Designing a minibinder for a YjcQ family protein

An isoleucine on one helix of the target, a bacterial YjcQ family protein, stands out in this site: side chains from the first and third helices of an 81-residue minibinder gather around it. All structures and binding effects here are computed estimates that only experiments could confirm.

Target sequence: MSYSNTIYRILKIIDLAFDQEGPFETNKLFPLEKLKISEKRLEVILKDLIDSNYILGIHFTEFDNGKCIIHCYDPCLTIKGMLFIEENSIMKRAYDTLVEARSWIPGY

Starting binder: MIEYLLQFIKEYNEVRKGFSPRVVRGVEPLFEEMIERFLAAARKSPRAGRKAMRDAKRRVAIAFLLLRFKEEAEEAAEGGN

Folding the sequences together gives this model.
């Protein structure tokens, strides 16, 4: 339903992948049925996230017939991707979360 | 391991462009600390280095958000036009 909710879920999947060793199979990493998106939709979203500098470690092989293969060599978030995830998490939590998080900044 | 560090520095330099100099000054000590922690972790193992790098990106991102929020709250409290 929500495009931004789908992007958030995809970013969380990529962030959690750091606990796993590659190489990653795309269909195992991104369960299309649970995400309720097509393979083509996933391709578009991942390309947009790479072009916008939200993620790394995912590459594409394009064929003349329009087919595209997604390669997940070392999927991870950039600092920009982390900003997106953490900003949404903070906005969902009350100011009490912000109070506790201030203790994480040294020399402040 | 060096590639991870160079990429982290590149990402930091791009991201800081979206924040005020005041916020960047507040984050910079943390950024430097994260580099040192990454290097120490990477000496122990590639896996420890990878975990330290992910943690570094997360901590730097949170610091940017909190300091920007603080700056915005102070400006709102001033009642500026």
């Amino acid at each position: 339903m929500s495009y931004s909710n789908t992007i958030y879920r995809i970013l969380k999947i990529i962030d959690l992948a750091f606990d796993q060793e590659g190489p990653f199979e795309t269909n195992k990493l991104f369960p299309l049925e649970k995400l309720k998106i097509s393979e083509k939709r996933l391709e578009v979203i991942l390309k947009d996230l790479i072009d916008s500098n939200y993620i790394l470690g995912i590459h594409f092989t394009e064929f003349d017939n329009g087919k595209c293969i997604i390669h997940c060599y070392d999927p991870c978030l950039t600092i920009k991707g982390m900003l997106f995830i953490e900003e949404n998490s903070i906005m969902k939590r009350a100011y009490d979360t912000l109070v506790e998080a201030r203790s994480w900044i040294p020399g402040y | 391991m060096i590639e991870y560090l160079l990429q982290f520095i590149k990402e930091y330099n791009e991201v800081r462009k979206g924040f005020s100099p005041r916020v960047v000054r507040g984050v910079e000590p943390l950024f430097e600390e994260m580099i040192e922690r990454f290097l120490a972790a990477a000496r122990k193992s590639p896996r420890a280095g990878r975990k330290a790098m992910r943690d570094a990106k997360r901590r730097v991102a949170i610091a940017f958000l909190l300091l920007r929020f603080k700056e915005e709250a102070e400006e709102a409290a001033e009642g500026g036009n």

That isoleucine is I79. Near it on the target lie the hydrophobic M82 and L83 and the acidic E86 and E87, while another part of the site presents D15, F18 and D74. Each candidate changes only the binder and is compared with the current lead, the best design so far, beginning with the starting binder.

1. What happens with F8L in helix 1 and L65K in helix 3? Result: Predicted affinity falls sharply, and no reliable pose emerges. In the current lead, F8 rests on target I79, and L65 lies against target L83, E86 and E87. Lysine might suit those acids, but it brings a charge beside L83 just as the side chain covering I79 shrinks. Either change could be responsible.

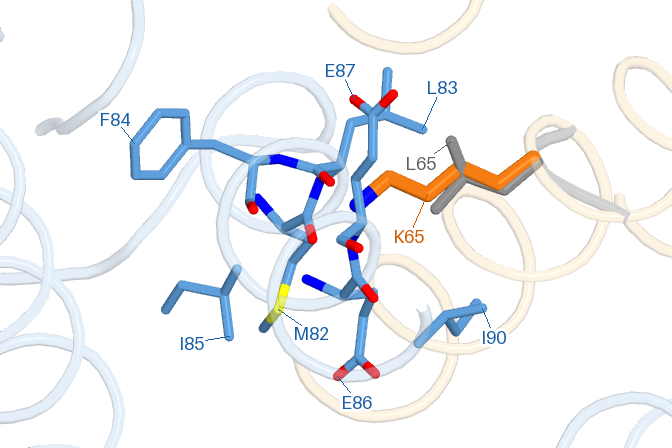
L65K overlaid on the earlier pose near target L83, E86 and E87, with the old side chain gray, the new one orange and target residues blue. Throughout, dashed lines are the polar contacts of just the one model drawn; only those that persist from model to model count as bonds in the text.

2. How does F8L fare alongside K57A? Result: The pair is predicted to be very harmful, leaving the binder's placement uncertain. K57, in helix 3, hydrogen-bonds to the backbone of target L77 and lies along T78 and I79. Alanine has neither the reach nor the amino group for this, so the two changes together probably strip too much from around I79.

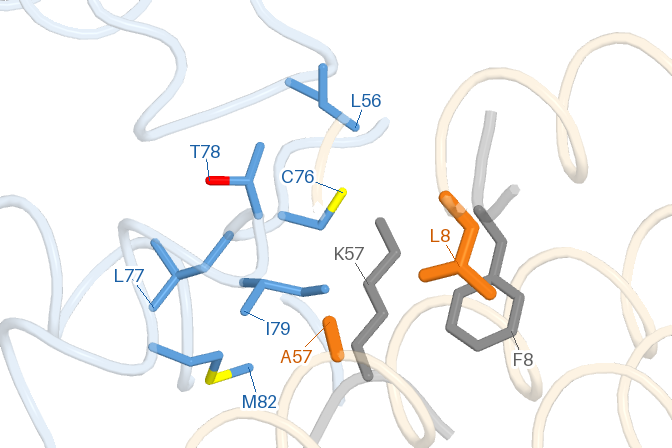
K57A and F8L with target L77, T78 and I79.

3. What does Y12M do on its own in helix 1? Result: Predicted affinity drops steeply, with no dependable pose. Y12 only grazes target I79, so its contacts do not explain the loss. The aromatic ring may instead support the binder's own helical packing.

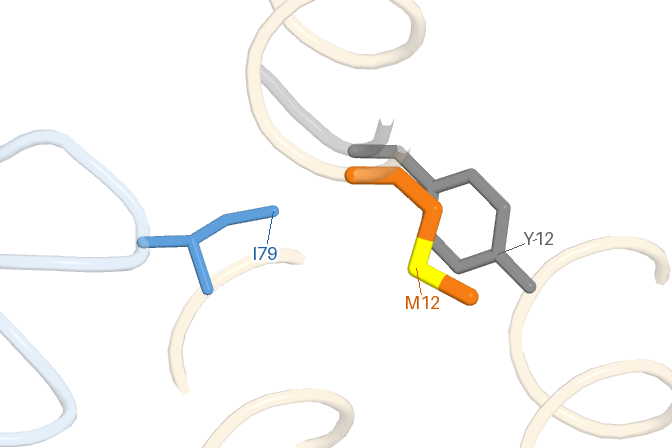
Y12M beside target I79.

4. What comes of combining F8G, R54V and I62Y? Result: A large fall in predicted affinity follows, and the complex cannot be modelled with confidence. Glycine removes the ring that covers target I79 and tends to loosen helices. Valine cannot reproduce R54's salt bridge to target D15 and is short for reaching F18 and M82. Tyrosine adds bulk where I62 meets target E86. Their individual effects cannot be separated.

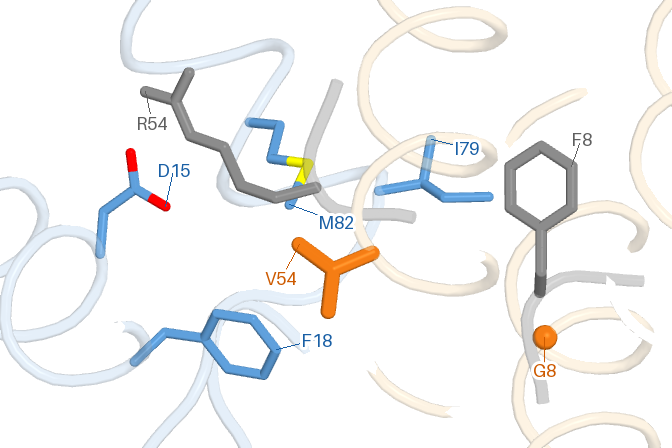
R54V and F8G with target D15, F18, I79 and M82.

5. What if F8L is paired with Y12L? Result: Predicted affinity falls, though a pose is retained. L8 still packs against target I79, and L12 brushes it as tyrosine did. Binder E14 gains a contact with target N53 and a salt bridge to K80, while binder Y4 loses its hydrogen bond to target D74. Leucine can evidently reach I79, but the aromatic pair seems to support this region better.

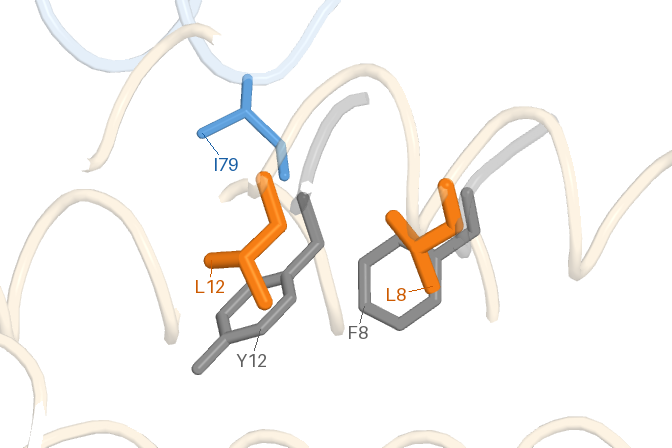
F8L and Y12L next to target I79.

6. How do K51E and A61K affect helix 3? Result: They are predicted to do severe harm, and no convincing pose remains. K51 leans on target F18, and the small A61 sits against target M82 and L83. A lysine probably crowds that hydrophobic spot, while glutamate brings negative charge toward an already acidic region. Both may contribute.

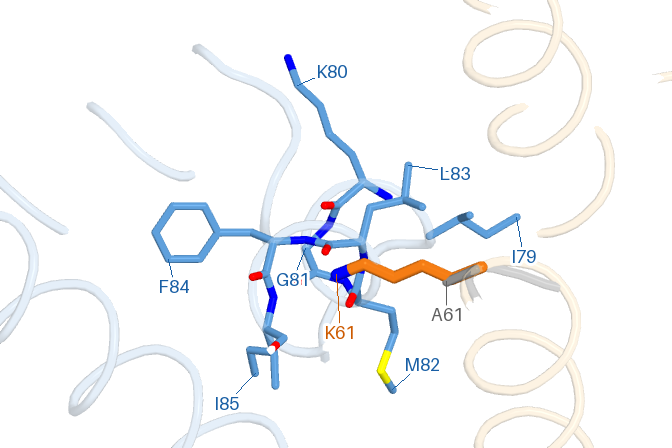
A61K overlaid on the earlier pose, with target I79, M82 and L83.

7. What is the effect of R58Q in helix 3? Result: The change is predicted to be harmless but brings no clear gain, so it is not kept. R58 packs on target M82 and E86 and forms a salt bridge with the latter. Glutamine keeps the M82 contact and hydrogen-bonds to E86, suggesting that a neutral polar partner suffices. Binder R50 also gains a hydrogen bond to the backbone of target F18.

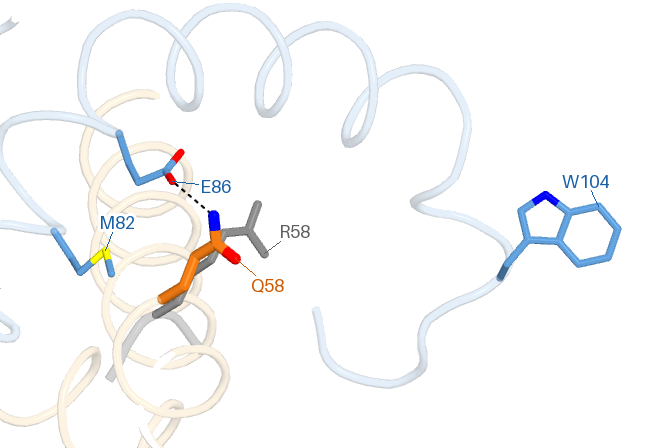
R58Q with target M82, E86 and W104.

8. And R58F at the same position? Result: Predicted affinity falls. The ring touches target M82 and E86, and binder R50 again reaches the backbone of target F18, but the salt bridge has no replacement. Taken with glutamine, this suggests that position 58 should offer E86 a polar group as well as packing.

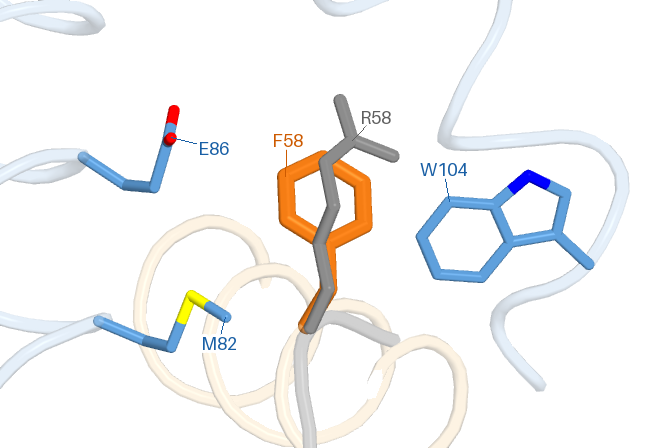
R58F with target M82, E86 and W104.

9. What about R22K in helix 2 with L66E in helix 3? Result: Predicted affinity rises, and this candidate becomes the current lead. Position 22 has no lasting target contact before or after, and glutamate gives up L66's glancing contact with target L98 and A101. Binder R50 gains its bond to the backbone of target F18, but that also appeared without benefit in candidates 7 and 8. The contacts leave the gain unexplained.

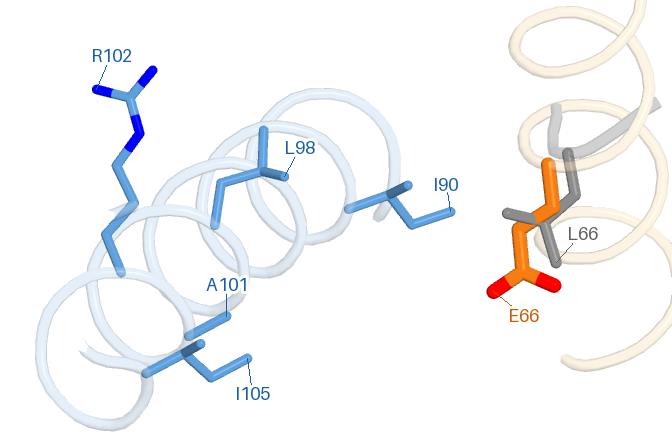
L66E with target L98, A101, R102 and I105.

10. How do Y4I, E33K and R68Q perform together? Result: Predicted affinity falls a long way. In the current lead, Y4 in helix 1 packs on target F18 and hydrogen-bonds to D74; the isoleucine here holds neither. Glutamine at 68, in helix 3, loses the salt bridge to target E87. Position 33, in helix 2, stays off the interface. Contacts thus vanish at both ends of the site, and no single change can be blamed.

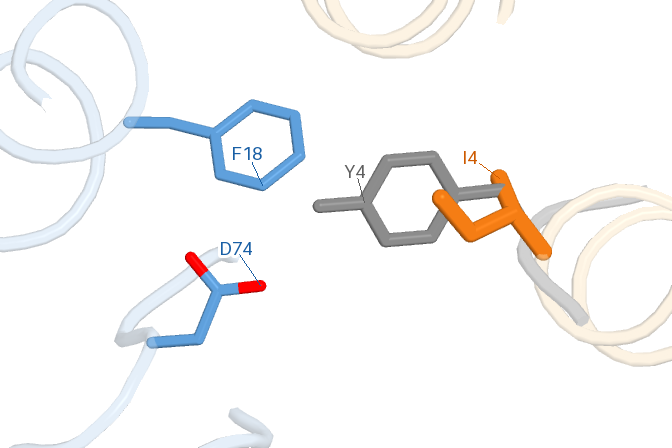
Y4I with target F18 and D74.

11. What does E32R do in helix 2? Result: The change is predicted to be helpful and joins the current lead. Neither side chain makes a steady target contact, and binder R47 even loses a hydrogen bond to the backbone of target D19. A more positive binder might suit this acid-rich site, or the fold might benefit, but the contacts establish neither.

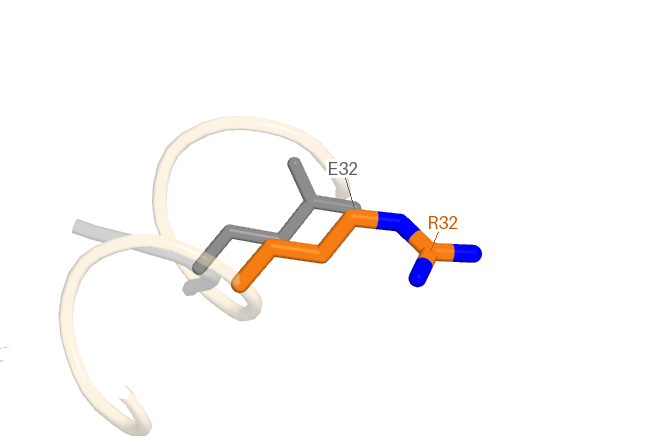
E32R, with no target residue near enough to draw.

12. What follows from R50D, I62L and R68S, all in helix 3? Result: The loss in predicted affinity is large. R50 hydrogen-bonds to the backbone of target F18 and Q20 and forms a salt bridge with D74; aspartate retains only the packing on F18. Serine abandons the bridge from R68 to target E87, while L62 meets target E86 as isoleucine did. Binder Y4 also loses its bond to target D74, although binder E14 gains one to target N53. Removing arginines that face acids is the likeliest cause.

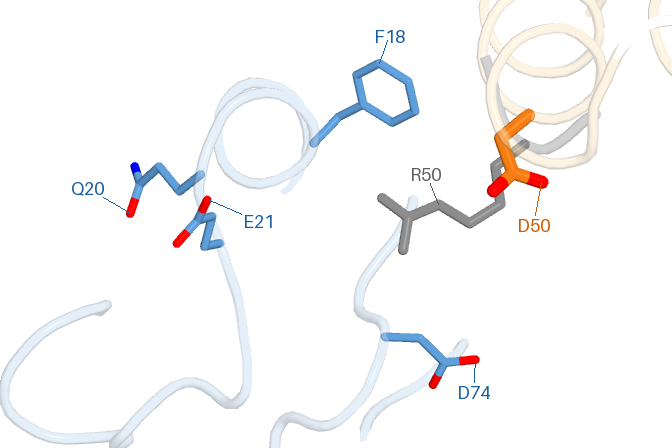
R50D with target F18, Q20, E21 and D74.

13. How does the binder respond to E11L and R58H? Result: Predicted affinity plunges, and no pose can be trusted. E11, in helix 1, lies on target T78 and I79 and hydrogen-bonds to the I79 backbone, which a leucine side chain cannot do. Histidine is shorter than R58 and mostly neutral, so it may serve target E86 poorly. Since glutamine was tolerated at 58, suspicion leans toward E11L, though it is not tested alone.

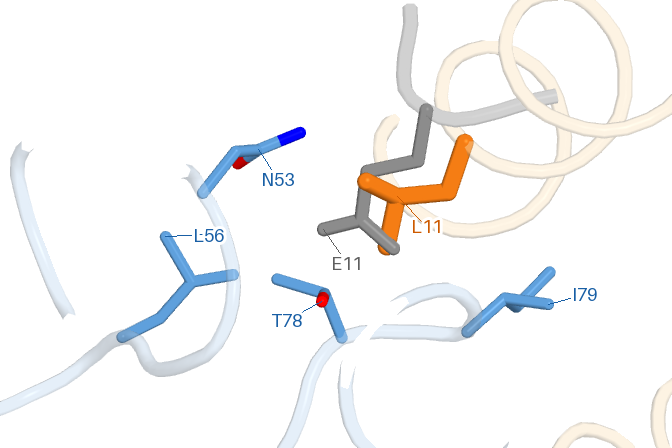
E11L with target N53, L56, T78 and I79.

14. What happens when Q7L, K57A and A61M come together? Result: The set is predicted to be highly harmful, with no well-defined pose. Q7, in helix 1, touches target L56, a plausible neighbor for leucine. However, K57A again removes the hydrogen bond to the backbone of target L77, and methionine may not fit where A61 meets target M82 and L83. This echoes candidates 2 and 6 without isolating either position.

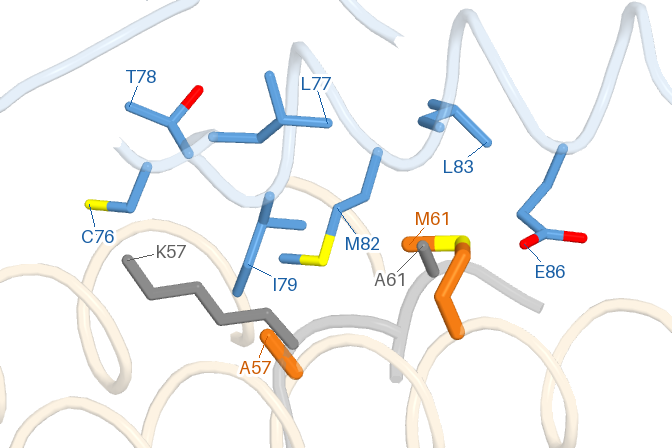
K57A and A61M with target L77, T78, I79, M82 and L83.

15. How does Y4I fare with R43M and F69A? Result: Predicted affinity rises, and all three changes enter the current lead. Position 4 trades its hydrogen bond to target D74 for hydrophobic packing on F18, and binder R50 adds packing against target D19, Q20 and E21. Positions 43 (helix 2) and 69 (helix 3) have no steady target contact either way. The credit cannot be divided, but Y4I is evidently acceptable in this company, unlike in the combination of candidate 10.

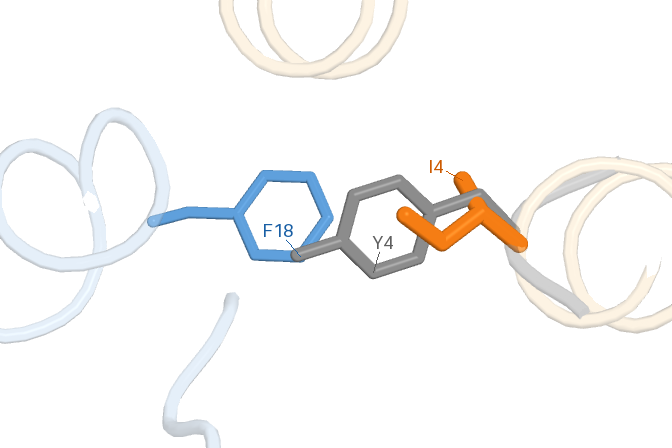
Y4I with target F18, the old binder overlaid on the new pose.

16. What do E33K and G49A do? Result: Predicted affinity falls, so the current lead stands. Neither position 33 nor position 49, in helix 3, holds the target before or after. Yet binder I4 loses target F18, and binder R50 loses its packing on target D19 and Q20, suggesting an indirect shift. E33K also featured in candidate 10, so extra positive charge is no dependable recipe.

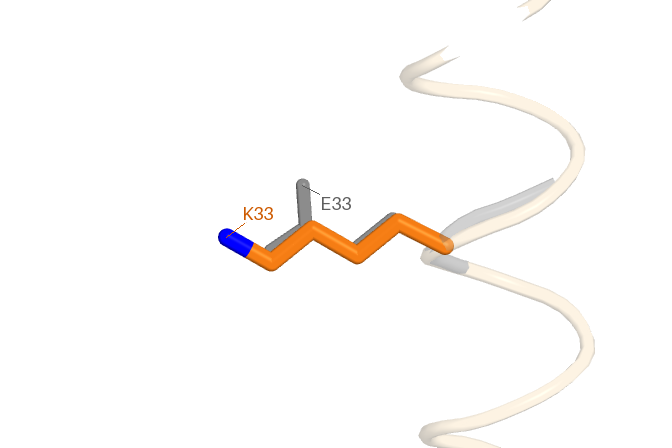
E33K, with the old binder overlaid on the new pose and no target residue near enough to draw.

The best design overall is candidate 15, which carries Y4I, R22K, E32R, R43M, L66E and F69A. Its modelled interface is confident, and its predicted affinity is far above that of the starting binder.

Final binder: MIEILLQFIKEYNEVRKGFSPKVVRGVEPLFREMIERFLAAAMKSPRAGRKAMRDAKRRVAIAFLELRAKEEAEEAAEGGN

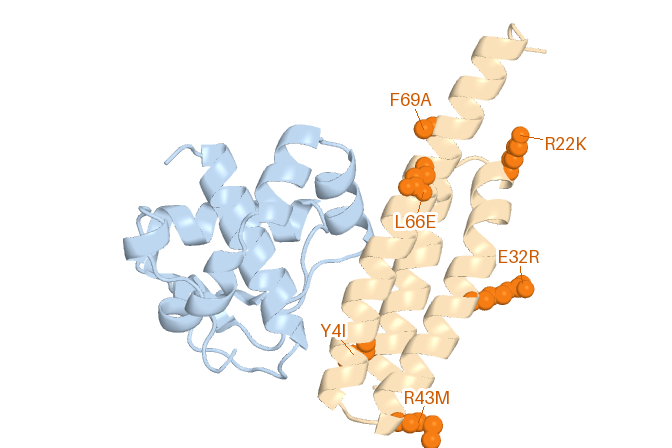
The final complex, with the target pale blue, the binder pale orange and side chains that differ from the start as orange spheres.

What does this target want from a binder? The predictions favor hydrophobic cover for target I79, M82 and L83, supplied by binder F8, V15, F19, V60, a small A61 and L65. They favor keeping binder E11 and K57, whose polar tips bond to the backbone of target I79 and L77, and the aromatic Y12 despite its minimal contact. At target F18, binder I4 and M53 provide nonpolar packing.

Around this core, the predictions favor long, basic side chains facing the target's acids: binder R50 for D74, R54 for D15 and D19, R58 for E86 and D96, and R68 for E87. Glutamine does about as well at 58, whereas phenylalanine does worse.

The predictions argue against shrinking position 8, enlarging 61, removing the polar groups at 11 and 57, or replacing the arginines at 50, 54 and 68, although these warnings rest on combined changes. Most retained changes lie outside the steady interface, so the approach they favor is to preserve the central contacts and refine the surrounding helices.